The starting design was an antibody Fv modelled against a FeS cluster biogenesis domain-containing protein from Bacillaceae, and it made nearly all its contacts through the heavy chain. The structures and effects described here were all computed, with each interface judged from a predicted model rather than an experiment.

Target: MKVTITKSAAEVLNKKIGDQQGYLKIQYVTEGLACGSGIPTLLFISSKDETKDVLFETSFRPVIVEKSQMINFDEDLTIDYSDSVNSFQLKSPQQIVNGRMSFIM

Starting design: VH: QVQLQESGPGLVKPSETLSLTCTVSGFSINYYFWSWIRQPPGKGLEWIGYIDGNGNSNFHSPLKSRVTISVDTSKNQFSLKLSSVTAADTAVYYCAKESLYYSSGRNIYYALDYWGQGTLVTVSS VL: DIQMTQSPSSLSASVGDRVTITCRASENINNSLAWYQQKQGKAPKLLLYAADNLEDGVPSRFSGSGSGTDYTLTISSLQPEDFATYFCQHSSKSTSTFGQGTKLEIK

Co-folded model of the target and the binder:
Amino acid sequence: MKVTITKSAAEVLNKKIGDQQGYLKIQYVTEGLACGSGIPTLLFISSKDETKDVLFETSFRPVIVEKSQMINFDEDLTIDYSDSVNSFQLKSPQQIVNGRMSFIM
Amino acid sequence: QVQLQESGPGLVKPSETLSLTCTVSGFSINYYFWSWIRQPPGKGLEWIGYIDGNGNSNFHSPLKSRVTISVDTSKNQFSLKLSSVTAADTAVYYCAKESLYYSSGRNIYYALDYWGQGTLVTVSS
Amino acid sequence: DIQMTQSPSSLSASVGDRVTITCRASENINNSLAWYQQKQGKAPKLLLYAADNLEDGVPSRFSGSGSGTDYTLTISSLQPEDFATYFCQHSSKSTSTFGQGTKLEIK
């Protein structure tokens, strides 16, 4: 599994995060949704779980994903930001995985 | 040991396609942005475009219709193709690593911190 | 695309002189500017990023200043090894533009 962050996404993330300590995380979130459904969400969290989380280096900040959730994602993921819809996007070469991905701090 | 090395034919005929490869060692190609820059003999630098490890790219607008940049992560390489070349495309071609920099004030800045040695490509019949 | 205009195009100076090279952008670039040194027959070398931040290993006689559209590279006491061509560069998330270069010749 490989994760990249585009220049557009890095700029927006850096404006929101600044020099705060923490980790970017992609998480499949089911908040308020029916059983077996959920959407990828981008989080900024204060600590990682050394036994459950896998870290992926990027051109910006590292991104973590829970081991158990990696099967829900394509092998190659891009975190992008669309200025036209003012939203983060999660993409793969095959599809737009989430075209309006929430960022939660 | 960090090294970028350009390779490809040094002579290309007019109207043909210029093709170069940059081999990267010391960094994973997945973690940075990778640029092509050219310099006609005795002249200034012209940015051509960049690519990342997932193929996300952008190009210098006047060249965009003739430029393809590609990445091969298994070989830690990225490549340039410039179609329909003329004598105006004669230049030294550089590959370079582009890093993101953070200063106070939450802005991101870009700079080319490692360069290949450059390779001269001559367009001549 | 943003245009970057350097001045002067060439200049001669003596060892020990204070040298300034300017770079003007066609619009506000918010300190998104880097400076490079290129010795003849060599690849460019990064000197400064974000207008005024010195790259590791670059001598402290190099400094940068400016804001908005106008930026300056200063060499406080010119050394023989500083004979080179100097380029400014603006780079953004979408594009990048170099200035035309300034050739520095040492008398």

H: and L: mark the antibody's heavy and light chains, each numbered sequentially, and residues without a prefix belong to the target. CDR-H2 lay against the strands carrying Lys2, Thr4 and Thr78, while CDR-H1 reached the loop around Glu57. CDR-H3 covered Phe60 and the helix running from Lys7 to Asn14. Lys7 itself sat among aromatic side chains and formed a salt bridge with H:Glu98.

The first design was H:Ile108→Lys + L:Lys93→Ile. The isoleucine had packed against Ala10, Glu11, Asn14 and Phe60, while the lysine had touched Lys7, Ser8 and Glu11 and paired with Asp83. Adding these mutations was predicted to make binding far weaker, and no reliable pose emerged. Putting a charge on a partly hydrophobic patch could have been responsible, as could losing the salt bridge.

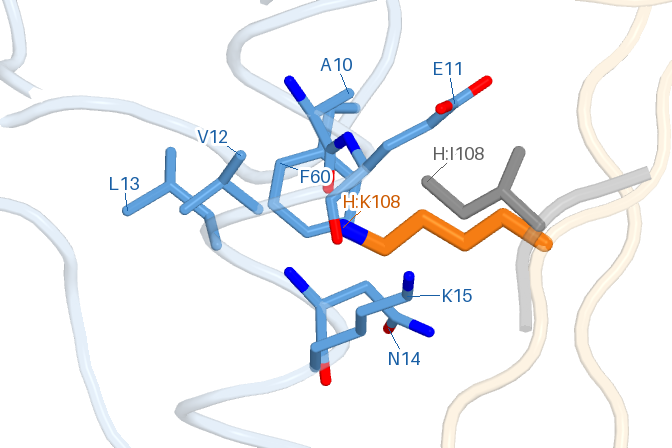
H:Ile108→Lys overlaid on the earlier pose near Ala10, Glu11, Asn14 and Phe60, with the old side chain gray, the new one orange and target residues blue. Only one of the repeated predictions is pictured each time, with dashes for its possible hydrogen bonds; the discussion ignores those that don't recur across predictions.

H:Asp52→Asn changed a CDR-H2 residue that only grazed Thr4. With it swapped in, the antibody ended up a much weaker predicted binder, with no dependable placement on the target. So faint a contact does not explain the loss. Asparagine has nearly the same shape, so the charge may have mattered, perhaps given the nearby target lysines.

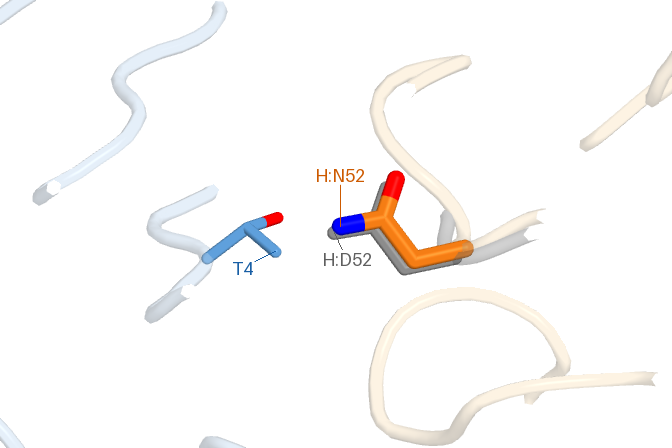
H:Asp52→Asn beside Thr4.

In H:Tyr32→His + H:Tyr50→Asp, the first tyrosine had brushed Ser59 and the second had rested against Lys7. The antibody bearing both outperformed the start in the predictions and became the working design. H:His32 still hardly touched Ser59, but H:Asp50 gave Lys7 a second salt bridge. That pairing was the likeliest source of the gain, although the mutations were not separated and neighbouring contacts also shifted.

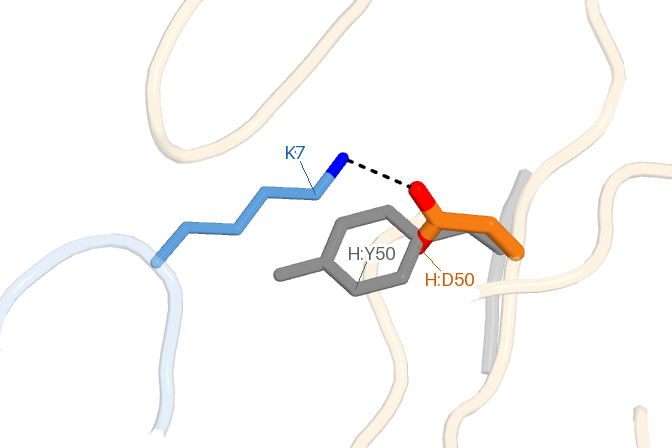
H:Tyr50→Asp beside Lys7.

H:Asp50→Gln + H:Asp52→Gly replaced that salt-bridging aspartate and its neighbour, which now packed against Thr4. When they were applied, predicted binding fell sharply and the model could not settle on a pose. Two negative charges had left the surface facing Lys7 and Thr4, and either loss might have been enough.

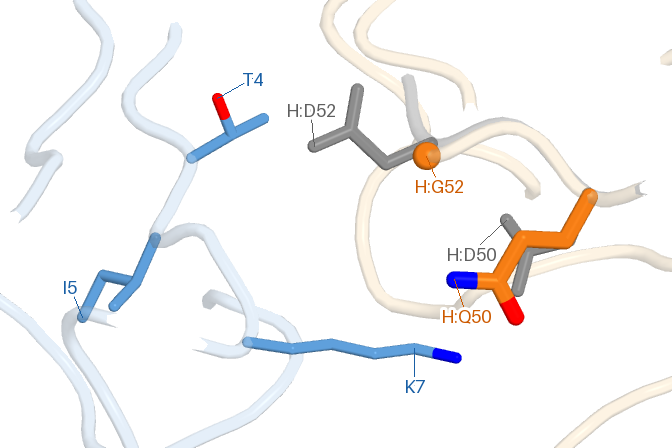
H:Asp50→Gln + H:Asp52→Gly overlaid on the earlier pose near Thr4 and Lys7.

H:Leu100→Val + H:Arg106→Pro altered CDR-H3. The leucine had leaned on Phe60, while the arginine had hydrogen-bonded to Asn14, Lys15 and Lys16 and packed against Lys15 and Gly18. Adding the pair was expected to weaken binding greatly, and no convincing complex was found. Valine may have fallen short of Phe60, or proline, which restricts the backbone and cannot donate hydrogen bonds, may have disrupted the loop.

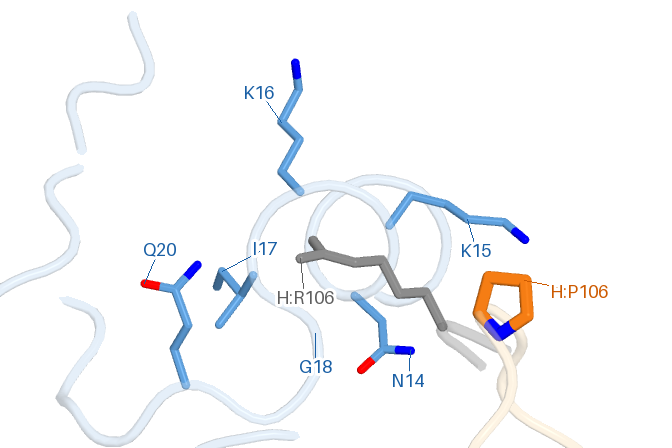
H:Arg106→Pro overlaid on the earlier pose near Asn14, Lys15, Lys16 and Gly18.

H:Tyr31→Phe removed the hydroxyl from a ring that lay against Glu57. This swap left the antibody binding much like the working design in the model, and it was not kept. Phenylalanine made the same contact, suggesting that the hydroxyl contributed little.

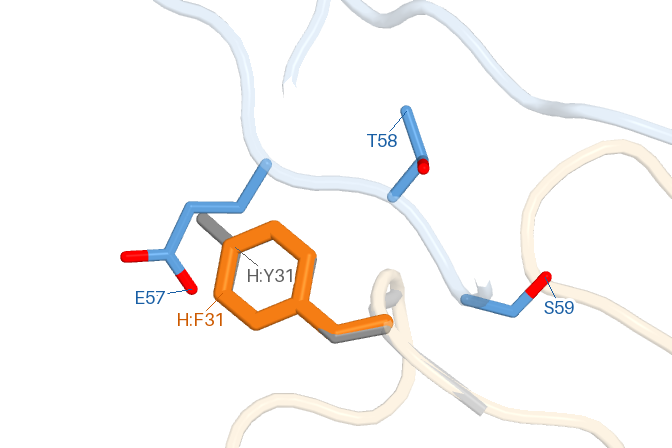
H:Tyr31→Phe beside Glu57, Thr58 and Ser59.

H:Asn56→Leu + H:Asn107→Gln replaced two hydrogen-bonding residues, the first partnered with Thr4 and Thr78 and the second with Lys15. The antibody carrying them was predicted to underperform the working design. Leucine packed against Thr4 and Thr6, glutamine merely skimmed Asn14, and H:Gly53 lost its backbone bond to Lys2. The new contacts probably failed to make up for the lost hydrogen bonds.

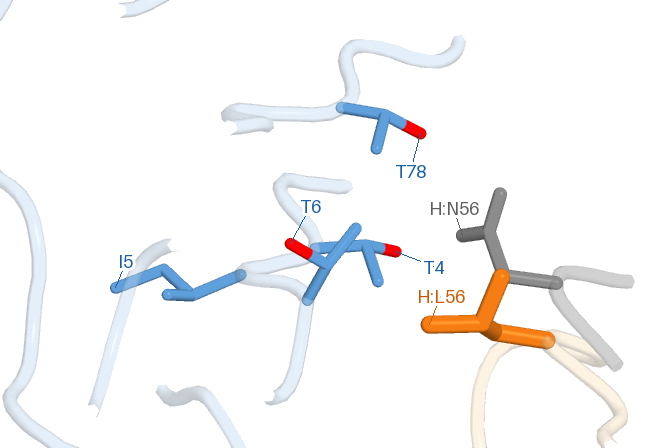
H:Asn56→Leu beside Thr4, Thr6 and Thr78.

Next came H:Asn54→Ala + H:Tyr110→Glu. The asparagine had hydrogen-bonded to Lys2, Thr4 and the backbone of Leu77, and the tyrosine had flanked Lys7. With both applied, computed binding went down steeply, leaving no trustworthy pose. Alanine's side chain cannot make those bonds, and a further acid near Lys7 may have been a poor substitute for the ring, but the two effects could not be separated.

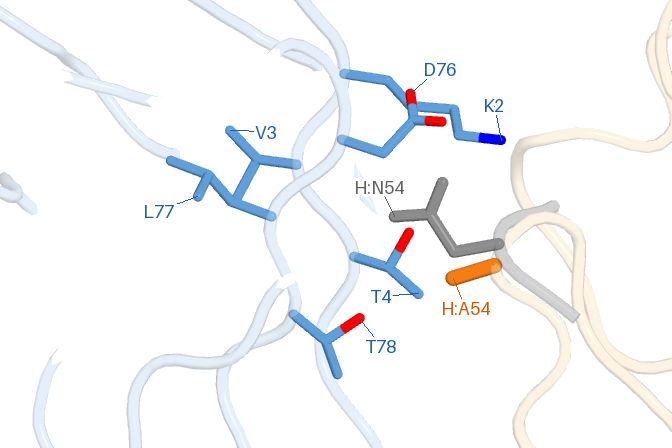
H:Asn54→Ala beside Lys2, Thr4, Leu77 and Thr78.

In H:Ile108→Val + L:Lys93→Ser, the isoleucine had covered Ala10, Glu11 and Asn14, while the lysine had no consistent target contact in the working design. Adding these mutations made predicted binding far weaker. Valine kept Glu11 and Asn14 but missed Ala10, serine touched Lys7, and H:Leu100 came away from Phe60. Several hydrogen bonds appeared elsewhere, so the loss of hydrophobic packing seemed the more plausible cause.

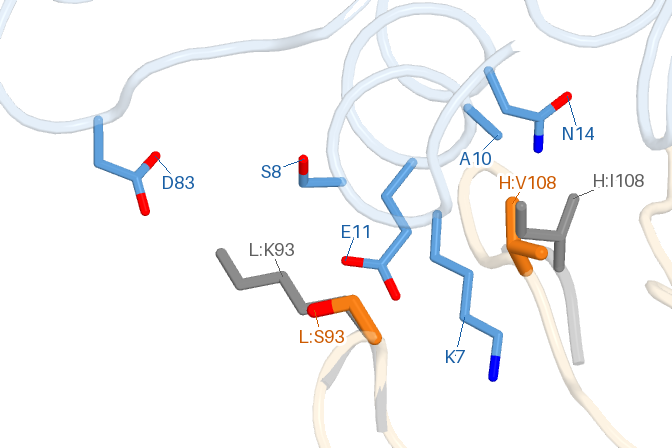
H:Ile108→Val + L:Lys93→Ser among Lys7, Ala10, Glu11, Asn14 and Asp83.

H:Asp50→Glu lengthened one of the acids paired with Lys7. Once it was swapped in, the modelled antibody bound about as well as the working design, which retained its aspartate. The salt bridge survived, implying that charge mattered more here than exact length.

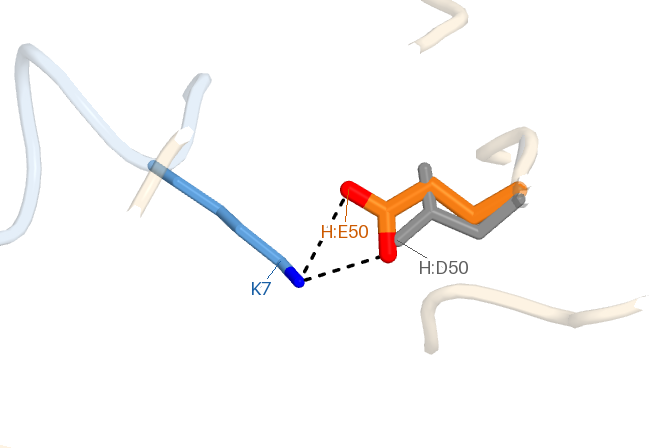
H:Asp50→Glu beside Lys7.

H:Tyr31→Ile + H:Tyr109→Leu replaced the ring on Glu57 and another with no lasting target contact. The antibody bearing this pair outperformed the working design in the predictions and took its place. H:Ile31 packed against Lys2, Glu57 and Thr58, while H:Leu109 stayed clear of the target. The branched side chain may have fitted better than a flat ring, though an indirect contribution from H:Leu109 remained possible.

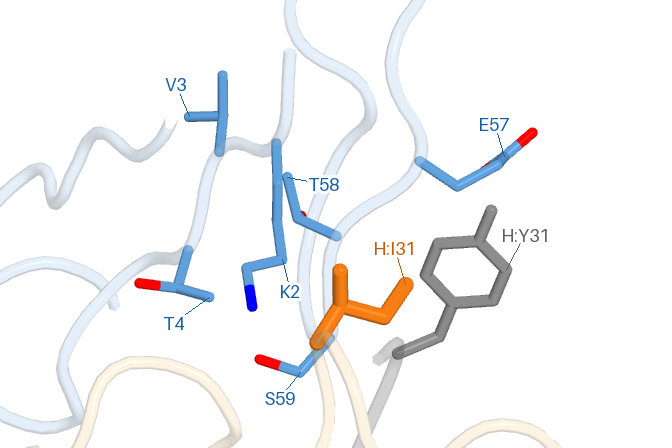
H:Tyr31→Ile beside Lys2, Glu57 and Thr58.

In H:Ser104→Leu + H:Ile108→Ser, the original serine had touched Asp19 and bonded to it through its backbone, and the isoleucine had rested on Ala10 and Asn14. When these were applied, expected binding dropped heavily and the pose became uncertain. Leucine might have crowded Asp19, or the small polar serine might have left the helix uncovered.

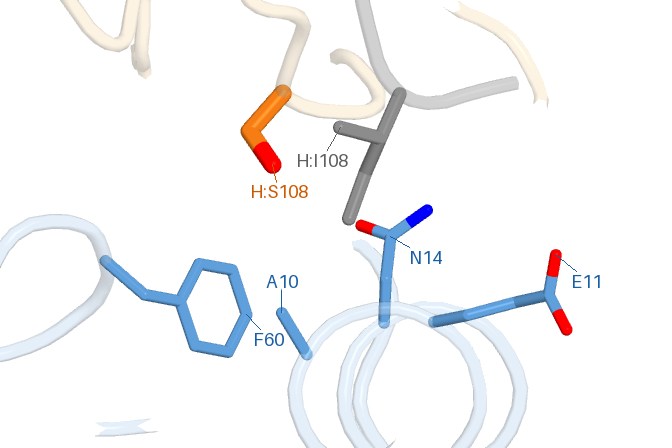
H:Ile108→Ser overlaid on the earlier pose near Ala10, Asn14 and Phe60.

H:Asn54→Gln + H:Leu100→Met extended both the residue bonded to Lys2, Thr4 and Leu77 and the one against Phe60. Adding them was predicted to weaken binding. Methionine reached Lys7, Ala10, Ser59 and Phe60, but glutamine only packed against Thr4, and H:Gly53 lost its bond to Lys2. The longer amide probably fitted the hydrogen-bond network poorly, outweighing anything methionine offered.

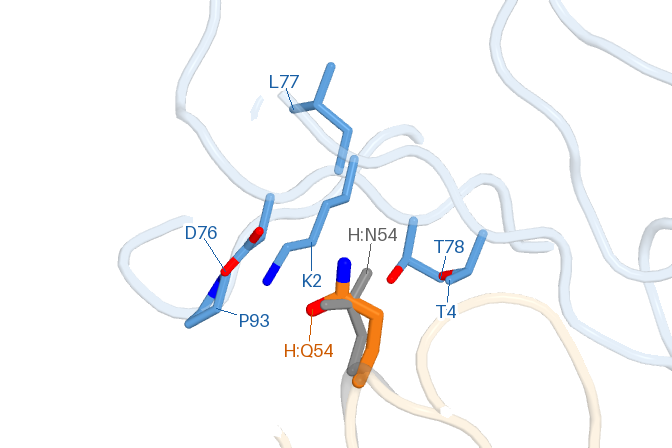
H:Asn54→Gln beside Lys2, Thr4, Leu77 and Thr78.

H:Ile108→Ser was then tried alone, again replacing the side chain on Ala10 and Asn14. The swap produced a far weaker predicted binder that could not be placed with confidence. This mutation was therefore sufficient to lose the pose without any change at H:Ser104, presumably because the patch needed nonpolar bulk.

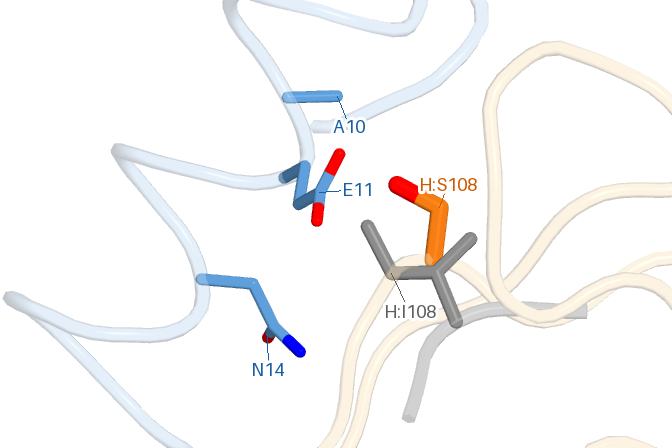
H:Ile108→Ser beside Ala10, Glu11 and Asn14.

H:Ile108→Met put an unbranched side chain in place of that same isoleucine on Ala10 and Asn14. The antibody bearing it was predicted to outperform the working design, and the mutation was carried forward. Methionine held both contacts and also reached Phe60, although H:Tyr102 lost touch with that ring. Length combined with nonpolar character seemed to suit the site, consistent with the poor showing of designs containing short valine, polar serine or charged lysine.

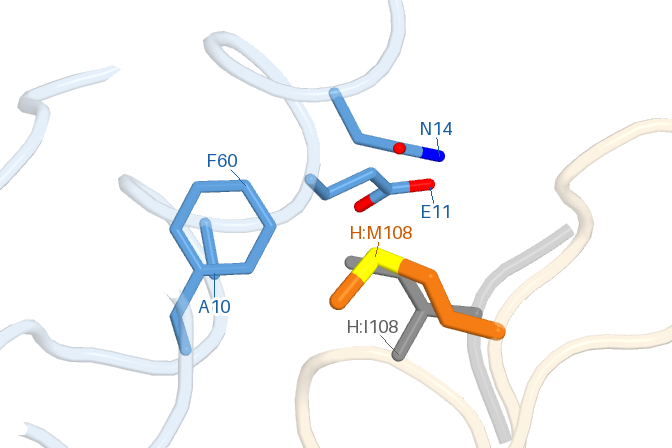
H:Ile108→Met beside Ala10, Asn14 and Phe60.

In H:Ile31→Lys + H:Gly53→Glu, the isoleucine had spanned Lys2, Glu57 and Thr58, and the glycine's backbone had bonded to Lys2. With both applied, computed binding stayed roughly flat, so the working design stood. Lysine touched only Glu57 and glutamate packed against Thr4, with neither forming a salt bridge. Lost contacts with Lys2 may have been offset by new ones, including a hydrogen bond from H:Asn56 to Thr4.

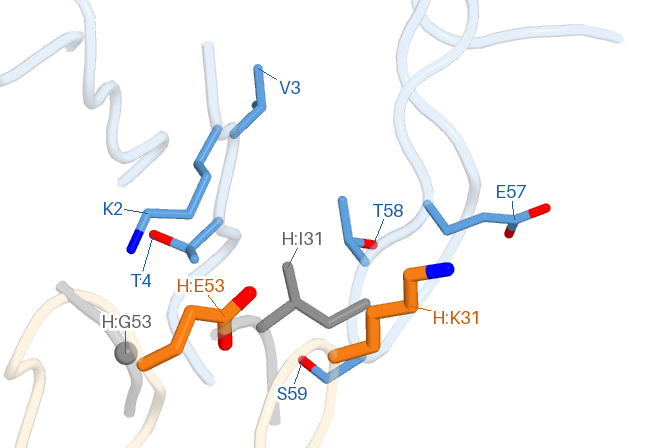
H:Ile31→Lys + H:Gly53→Glu among Lys2, Thr4, Glu57 and Thr58.

The best design overall carried H:Tyr31→Ile + H:Tyr32→His + H:Tyr50→Asp + H:Ile108→Met + H:Tyr109→Leu. It had a confidently modelled interface and was predicted to bind far better than the start.

Final design: VH: QVQLQESGPGLVKPSETLSLTCTVSGFSINIHFWSWIRQPPGKGLEWIGDIDGNGNSNFHSPLKSRVTISVDTSKNQFSLKLSSVTAADTAVYYCAKESLYYSSGRNMLYALDYWGQGTLVTVSS VL: DIQMTQSPSSLSASVGDRVTITCRASENINNSLAWYQQKQGKAPKLLLYAADNLEDGVPSRFSGSGSGTDYTLTISSLQPEDFATYFCQHSSKSTSTFGQGTKLEIK

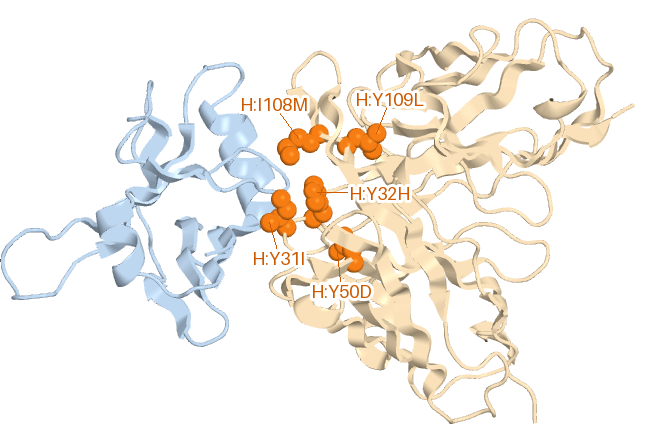
The whole final complex, with the target pale blue, the antibody pale orange and the side chains that differ from the start as orange spheres.

Against this target, the predictions favored acids around Lys7, with aspartate or glutamate at H:50 working alongside H:Glu98. They favored a long, nonpolar side chain at H:108 to cover Ala10, Asn14 and Phe60, supported by H:Leu100. On the strands carrying Lys2, Thr4 and Thr78, they favored the short hydrogen-bonding amides of H:Asn54 and H:Asn56. Isoleucine suited H:31, though that position appeared more tolerant.

The clearest things to avoid were a small polar residue at H:108 and neutralizing H:Asp52, each of which lost the predicted pose on its own. Replacing H:Asn54, H:Asn56, H:Leu100, H:Arg106, H:Tyr110 or L:Lys93 also went with weaker predicted binding, but each was changed only alongside another residue, so their individual importance remained uncertain.